# Side-chain replacements in a minibinder against a probable molybdenum cofactor guanylyltransferase

The target is a probable molybdenum cofactor guanylyltransferase from Thermaceae.

Target sequence: MEFSGAVLAGGQSRRFGQDKALYPYRGKPLLAWVLEGLAEASERFVVANRPYPIDALVYPDLWPGGGTMSGLHTALAQARHPWVAVAACDQPFLSRAYWRYLREHIQPGCLVVMAESKAGPEPLGALYHKSLEPLVLERLQGAHLKIQDLLETLPSVRLPVAELTPRFGEHLLANLNTLSELEALESGLDPLG

Starting binder sequence: MRFPYELDEDAVRAFFARHREAIENTAEKLGVRADAALELLDERLEDYLEQLRARAAAGEPIPLEEGIDYFSRSFEEVLEFLRRR

Modelled complex:
Amino acid sequence: MEFSGAVLAGGQSRRFGQDKALYPYRGKPLLAWVLEGLAEASERFVVANRPYPIDALVYPDLWPGGGTMSGLHTALAQARHPWVAVAACDQPFLSRAYWRYLREHIQPGCLVVMAESKAGPEPLGALYHKSLEPLVLERLQGAHLKIQDLLETLPSVRLPVAELTPRFGEHLLANLNTLSELEALESGLDPLG
Amino acid sequence: MRFPYELDEDAVRAFFARHREAIENTAEKLGVRADAALELLDERLEDYLEQLRARAAAGEPIPLEEGIDYFSRSFEEVLEFLRRR
Repeated sequence: MEFSGAVLAGGQSRRFGQDKALYPYRGKPLLAWVLEGLAEASERFVVANRPYPIDALVYPDLWPGGGTMSGLHTALAQARHPWVAVAACDQPFLSRAYWRYLREHIQPGCLVVMAESKAGPEPLGALYHKSLEPLVLERLQGAHLKIQDLLETLPSVRLPVAELTPRFGEHLLANLNTLSELEALESGLDPLG
Repeated sequence: MRFPYELDEDAVRAFFARHREAIENTAEKLGVRADAALELLDERLEDYLEQLRARAAAGEPIPLEEGIDYFSRSFEEVLEFLRRR
């Protein structure tokens, strides 16, 4: 099925003092890896309040000031297709196969397909139905910015991370902090590498 | 995102054209006119190309990070124009 792919970017890493999307990983910025995972989408774009030197449109927040909720809103508003893959800019292991697997789990009446870890549902790396756009905007306008609170109200398919990692890798949901630690370990443990 | 080679003016124009399109789509969603913001963006493009040509004539390549900083500041100015009430 046709779908839209959106990557939320523009956040600074407090730990590194840099734009997470531009952090180099194996010769490319993290944003490039995340976009490659969305290559089967009928359109791909980035949501950020700054430009990136990439072959994709970059949309600023339509309703700024709400963090992840603002990015989600803009992704849903700008998307051309009903189902929207929404990814964090610093999770490069969300592969084409992962997104295909999520799309296969779309059920009648569900509005979200997402991974669920021990900490709860994972709001990024998930599929959202575009019809959620007015509800997300309402939360932004009311300053109800906790995305977990929104997700608890929505009909969803939740895929336990324990069932995903055997299929897609132990580091499926790895973010920038995890990647920097892995690179340090690999550099020290594999001189042949 | 490293550019160890000389800047291609066509690539820079293509980059700005994509941002121009994004600004137009955003203005449409906001219900505002884009014309002043687009004029500013076009102005910043020409300023950047002028700087690039001057640096190239002096044999001084522009580091990728410098180009990103210029684009970021220019883009932020354009966004402020779009968000005027």

All structures and binding effects described here, however plausible, are computed rather than measured.

## Trial 1: arginine 18 to methionine, leucine 30 to lysine

Both positions lie in the binder's first helix. Arg18 forms a salt bridge with target Asp55 and a hydrogen bond to the backbone of target Ile54, while Leu30 packs against target Leu62. Judged against the parent sequence, here the starting design, the variant's predicted hold is far looser.

No reliable pose emerges. Methionine cannot reproduce arginine's polar bonds, and lysine brings charge to a hydrophobic contact, so either could be responsible.

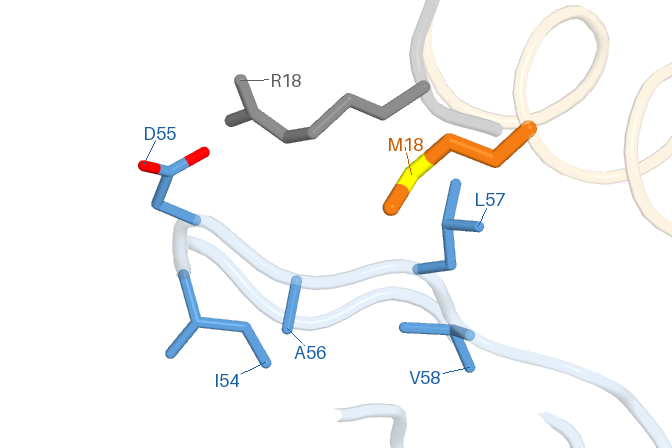
Arginine 18 to methionine beside target Ile54, Asp55 and Leu57, with the old side chain gray, the new one orange and target residues blue. These views use one predicted model apiece and draw its polar contacts as dashes; the text follows the consensus of the predictions, so the two can differ.

## Trial 2: arginine 18 to glutamate, lysine 29 to glutamate

Binder Arg18 pairs with target Asp55. Further along the helix, Lys29 rests on target Leu62 and Gln78 and hydrogen-bonds to the backbone of Ala77. The variant behaves in the predictions as a severely compromised binder.

Its placement is uncertain. Both replacements reverse a charge and remove a hydrogen-bond donor, and Glu18 would probably repel target Asp55.

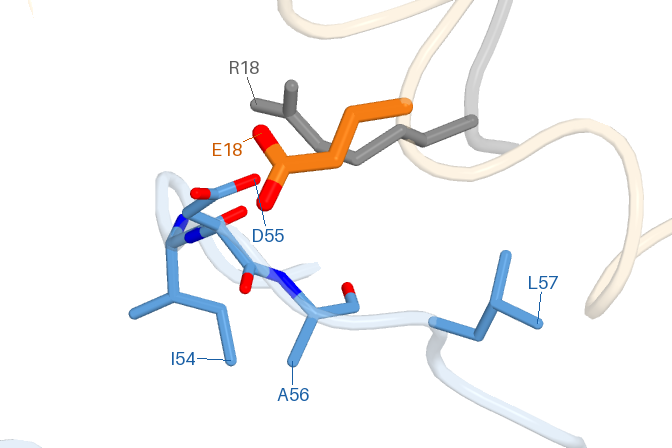
Arginine 18 to glutamate near target Ile54 and Asp55, with the variant laid onto the parent's pose.

## Trial 3: arginine 18 to serine, histidine 19 to phenylalanine

Next to the salt-bridging Arg18, binder His19 lies against target Pro51. The variant's predicted engagement with the target fades.

Ser18 only grazes target Leu57, while Phe19 keeps the Pro51 contact. Binder Phe3 gains contacts with target Leu22 and Pro29 as Met1 leaves Leu22. The lost arginine bonds are the likeliest cause, though the replacements are not separated.

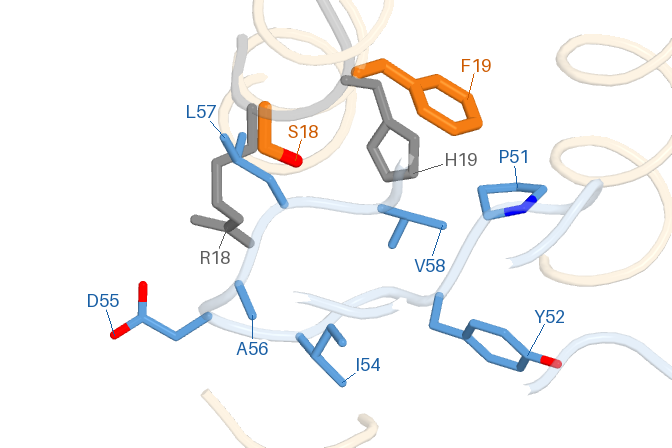
Arginine 18 to serine and histidine 19 to phenylalanine, with target Pro51, Asp55 and Leu57.

## Trial 4: phenylalanine 15 to tyrosine

Phe15, in the binder's first helix, sits against the target loop residues Pro51, Tyr52 and Pro53. With this replacement, the binder is expected to bind worse.

The model gives no dependable pose. Tyrosine adds only a hydroxyl, which suggests that this spot lacks the room or a polar partner for it.

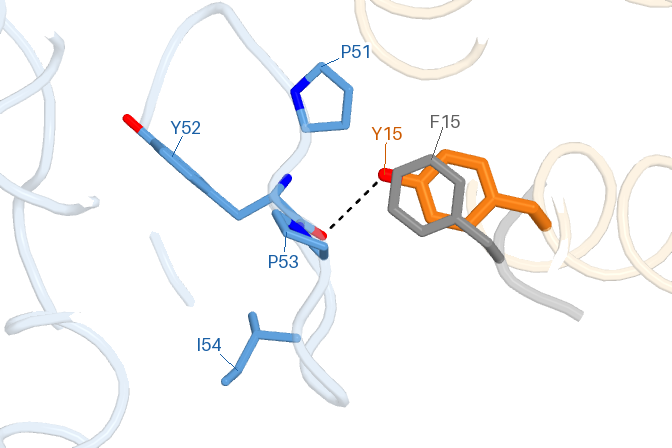
Phenylalanine 15 to tyrosine beside target Pro51, Tyr52 and Pro53.

## Trial 5: threonine 26 to glutamine, phenylalanine 75 to leucine

Binder Thr26 touches target Pro60, and Phe75, in the third helix, covers target Asn49, Arg50 and Pro51. Compared with the parent sequence, the variant's computed hold is much looser.

The complex cannot be modelled with confidence. Leucine may cover too little of the loop, or the longer glutamine may fit poorly near Pro60.

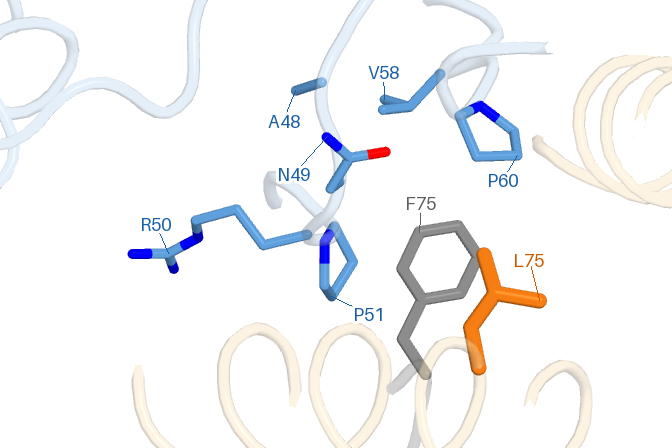
Phenylalanine 75 to leucine near target Asn49, Arg50 and Pro51, with the variant laid onto the parent's pose.

## Trial 6: arginine 18 to lysine

This replacement keeps the positive charge with which binder Arg18 meets target Asp55 and the Ile54 backbone. The variant is modelled as a compromised binder.

It has no trustworthy pose. Charge alone seems insufficient: arginine's broad guanidinium group can probably reach both partners at once, which none of the substitutes tried here would do as well.

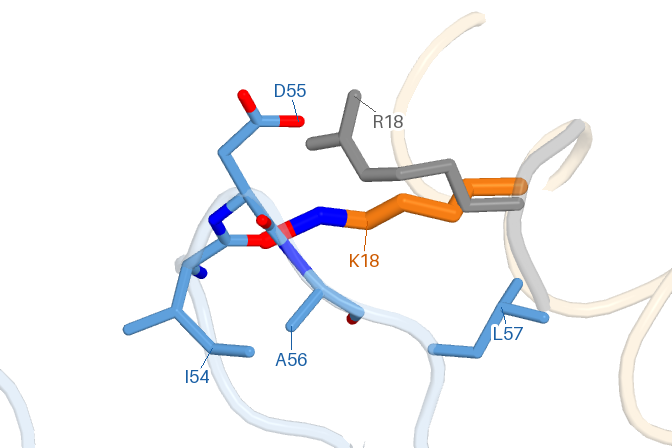
Arginine 18 to lysine beside target Ile54 and Asp55.

## Trial 7: phenylalanine 15 to methionine

The binder's ring against target Pro51, Tyr52 and Pro53 gives way to a flexible, nonpolar chain. Predicted engagement intensifies, and this variant becomes the parent sequence.

Met15 packs on target Pro53. Binder His19 gains a hydrogen bond to the target Tyr52 backbone and binder Asp69 a salt bridge with target Arg50, while Met1 leaves target Leu22. A slimmer side chain may let the helices settle against the loop, consistent with the setback from the larger tyrosine.

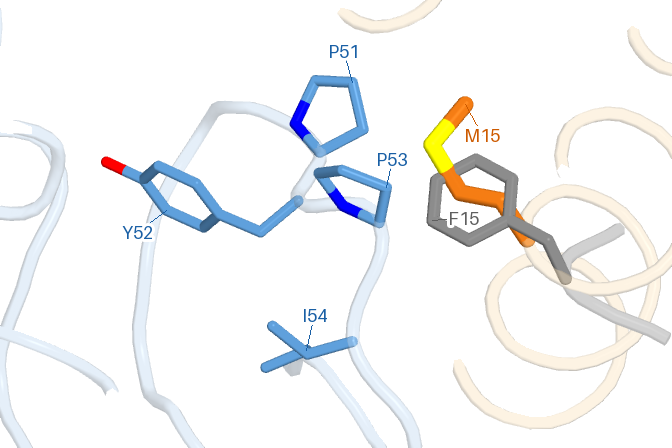
Phenylalanine 15 to methionine beside target Pro51, Tyr52 and Pro53.

## Trial 8: asparagine 25 to aspartate

Asn25, in the binder's first helix, packs on target Tyr59 and hydrogen-bonds to it. With aspartate, the binder is expected to bind about equally well, so the parent sequence stays.

Asp25 keeps both interactions, presumably because it has nearly the same shape and can also accept a hydrogen bond.

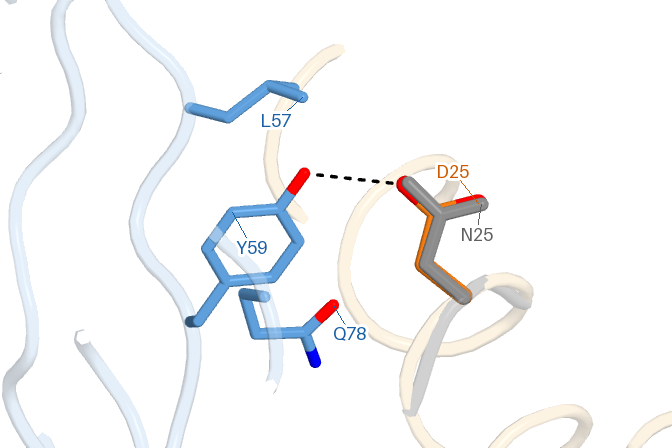
Asparagine 25 to aspartate with target Leu57, Tyr59 and Gln78.

## Trial 9: methionine 1 to valine, phenylalanine 3 to valine

In the binder's N-terminal loop, Met1 now has no stable contact, and Phe3 rests on target Pro29. Against the parent sequence, the variant's predicted hold is looser, and it is not kept.

Val1 reaches target Leu35 and Val3 still touches Pro29, so the contacts do not readily explain the decline. Valine may simply cover less surface than the ring.

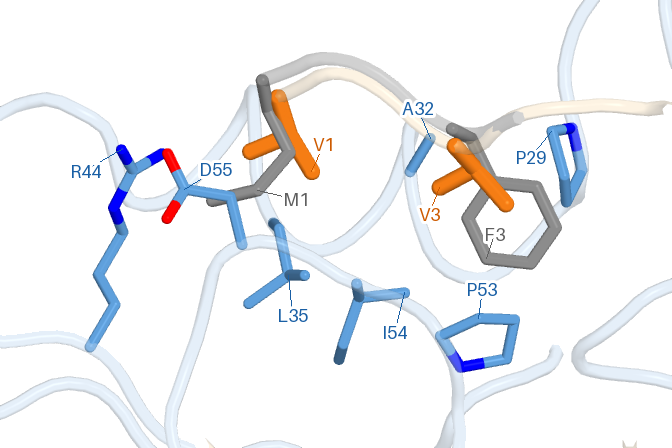
Methionine 1 to valine and phenylalanine 3 to valine near target Pro29, Leu35 and Pro53.

## Trial 10: phenylalanine 3 to arginine, leucine 30 to phenylalanine

Binder Phe3 touches target Pro29, and binder Leu30 touches target Leu62. The variant is computed to be a weaker binder and is set aside.

Arg3 finds no lasting partner, while Phe30 contacts target Leu62 and Ala77. Binder Met15 gains target Pro51, and Thr26 trades target Pro60 for a hydrogen bond to Gln78. Binder His19 loses its backbone bond, and Lys29 leaves target Leu62. Either the missing ring at position 3 or crowding at position 30 could be the cause.

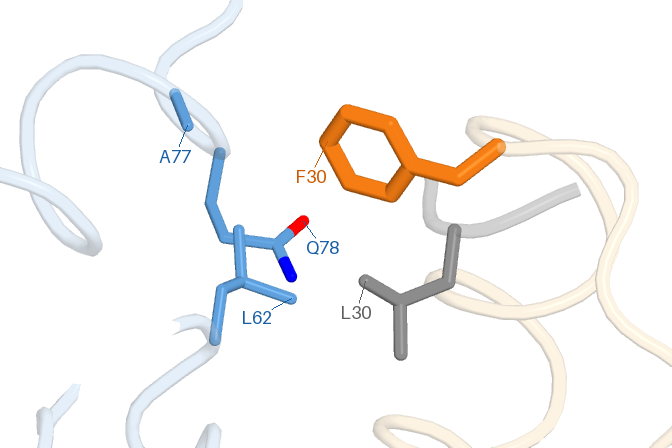
Leucine 30 to phenylalanine beside target Leu62, Ala77 and Gln78, with the parent laid onto the variant's pose.

## Trial 11: alanine 11 to isoleucine, phenylalanine 71 to methionine

Ala11, in the binder's first helix, makes no steady target contact, while Phe71, in the third, packs on target Pro51. Predicted engagement intensifies greatly, and both replacements join Met15 in the new parent sequence.

Ile11 only brushes target Pro53, and Met71 only brushes Pro51. However, binder Met15 gains Pro51, and binder Ile68 gains target Arg50 and Pro51. Binder His19 loses its Pro51 and Tyr52 contacts, and Thr26 leaves target Pro60. The benefit may come indirectly from repacking between the helices, and neither replacement can be credited alone.

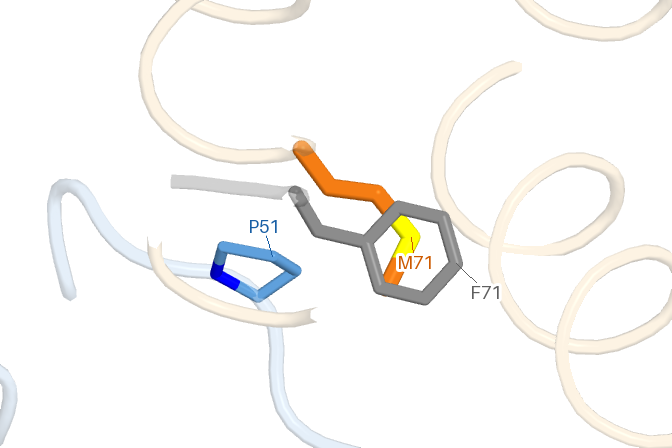
Phenylalanine 71 to methionine beside target Pro51.

## Trial 12: histidine 19 to glutamine, asparagine 25 to aspartate

Binder His19 now just skims target Val58, while Asn25 still bonds to target Tyr59. The variant is expected to bind about as well as the parent sequence, which is retained.

Gln19 likewise skims Val58, and Asp25 preserves the Tyr59 contacts. Binder Lys29 is no longer close to the like-charged target Lys130, with no evident benefit. Position 19 appears to contribute little in this parent.

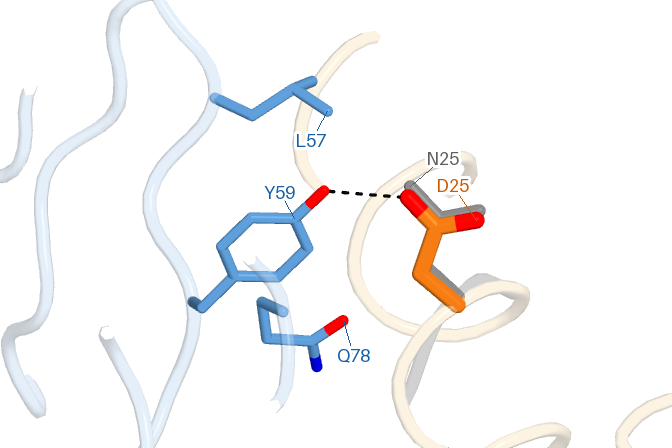
Asparagine 25 to aspartate near target Leu57, Tyr59 and Gln78.

## Trial 13: asparagine 25 to aspartate

The replacement facing target Tyr59 is now made alone in the current parent sequence. The variant's predicted hold is neither firmer nor looser, and the parent stands.

Binder Asp25 keeps the packing and hydrogen bond, and Lys29 again parts from target Lys130. The added negative charge seems to matter little.

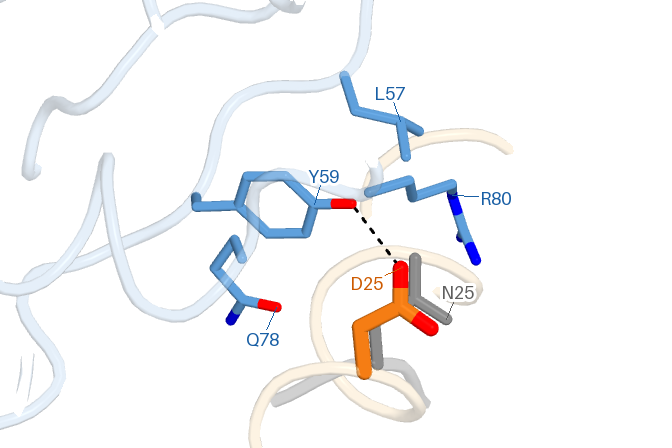
Asparagine 25 to aspartate with target Leu57, Tyr59, Gln78 and Arg80.

## Trial 14: alanine 22 to serine, asparagine 25 to aspartate

Binder Ala22 and Asn25, one helical turn apart, both lie against target Tyr59. The variant behaves in the predictions as an equivalent binder and is not carried forward.

Both new residues keep the Tyr59 contacts, and Ser22 adds a hydrogen bond to the target Val58 backbone. That bond may only repay the cost of removing water from the hydroxyl.

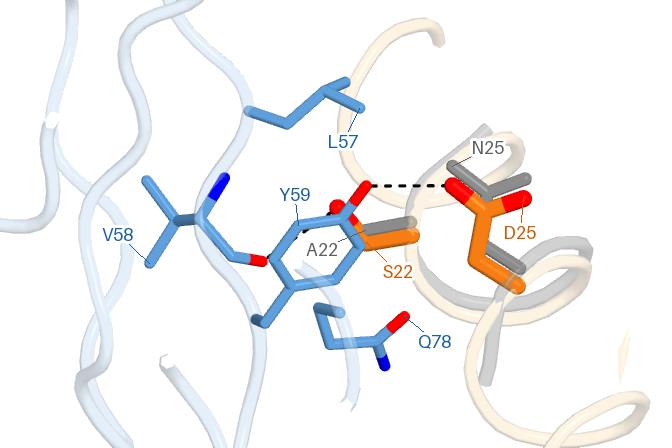
Alanine 22 to serine and asparagine 25 to aspartate beside target Val58 and Tyr59.

## Trial 15: aspartate 10 to glutamate

Asp10, in the binder's first helix, has no consistent target contact. Predicted engagement remains steady, leaving the parent sequence unchanged.

Glu10 also finds no partner, as might be expected when the same charge is kept away from the interface.

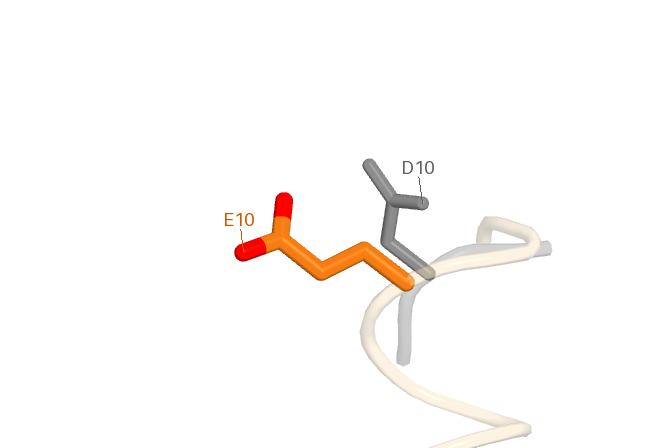
Aspartate 10 to glutamate, with no target residue close enough to be drawn.

## The final design and the target's preferences

The best design comes from trial 11 and carries alanine 11 to isoleucine, phenylalanine 15 to methionine and phenylalanine 71 to methionine. It is predicted to bind far better than the starting design, with a confidently modelled interface.

Final binder sequence: MRFPYELDEDIVRAMFARHREAIENTAEKLGVRADAALELLDERLEDYLEQLRARAAAGEPIPLEEGIDYMSRSFEEVLEFLRRR

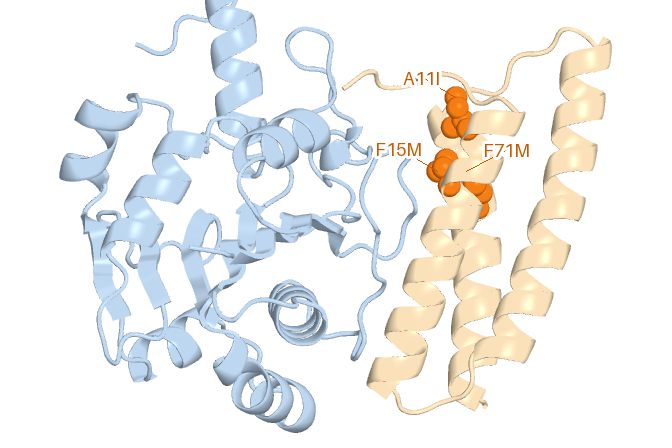
The final complex, with the target pale blue, the binder pale orange and the side chains that differ from the start as orange spheres.

The predictions favor nonpolar packing around the target's Pro51 to Pro53 loop, supplied by binder Met15, Ile68 and Phe75, with Phe3 covering target Leu22, Pro29 and Pro53. Flexible methionine suits position 15, and Ile11 with Met71 helps as a pair. Binder Leu30 and Leu79 extend the packing to target Leu62 and Pro60.

Among polar contacts, the clearest preference is for arginine at binder position 18, facing target Asp55 and the Ile54 backbone. Binder Asp69 pairs with target Arg50, while Lys29 and Arg83 bond to the target backbone at Ala77 and Asp61. Opposite target Tyr59, small residues at binder position 22 and asparagine or aspartate at 25 fare alike.

The predictions argue against replacing binder Arg18, even with lysine, and against tyrosine at position 15. Changing Phe3, Thr26, Lys29, Leu30 or Phe75 also looks risky, though each is tested only alongside another replacement.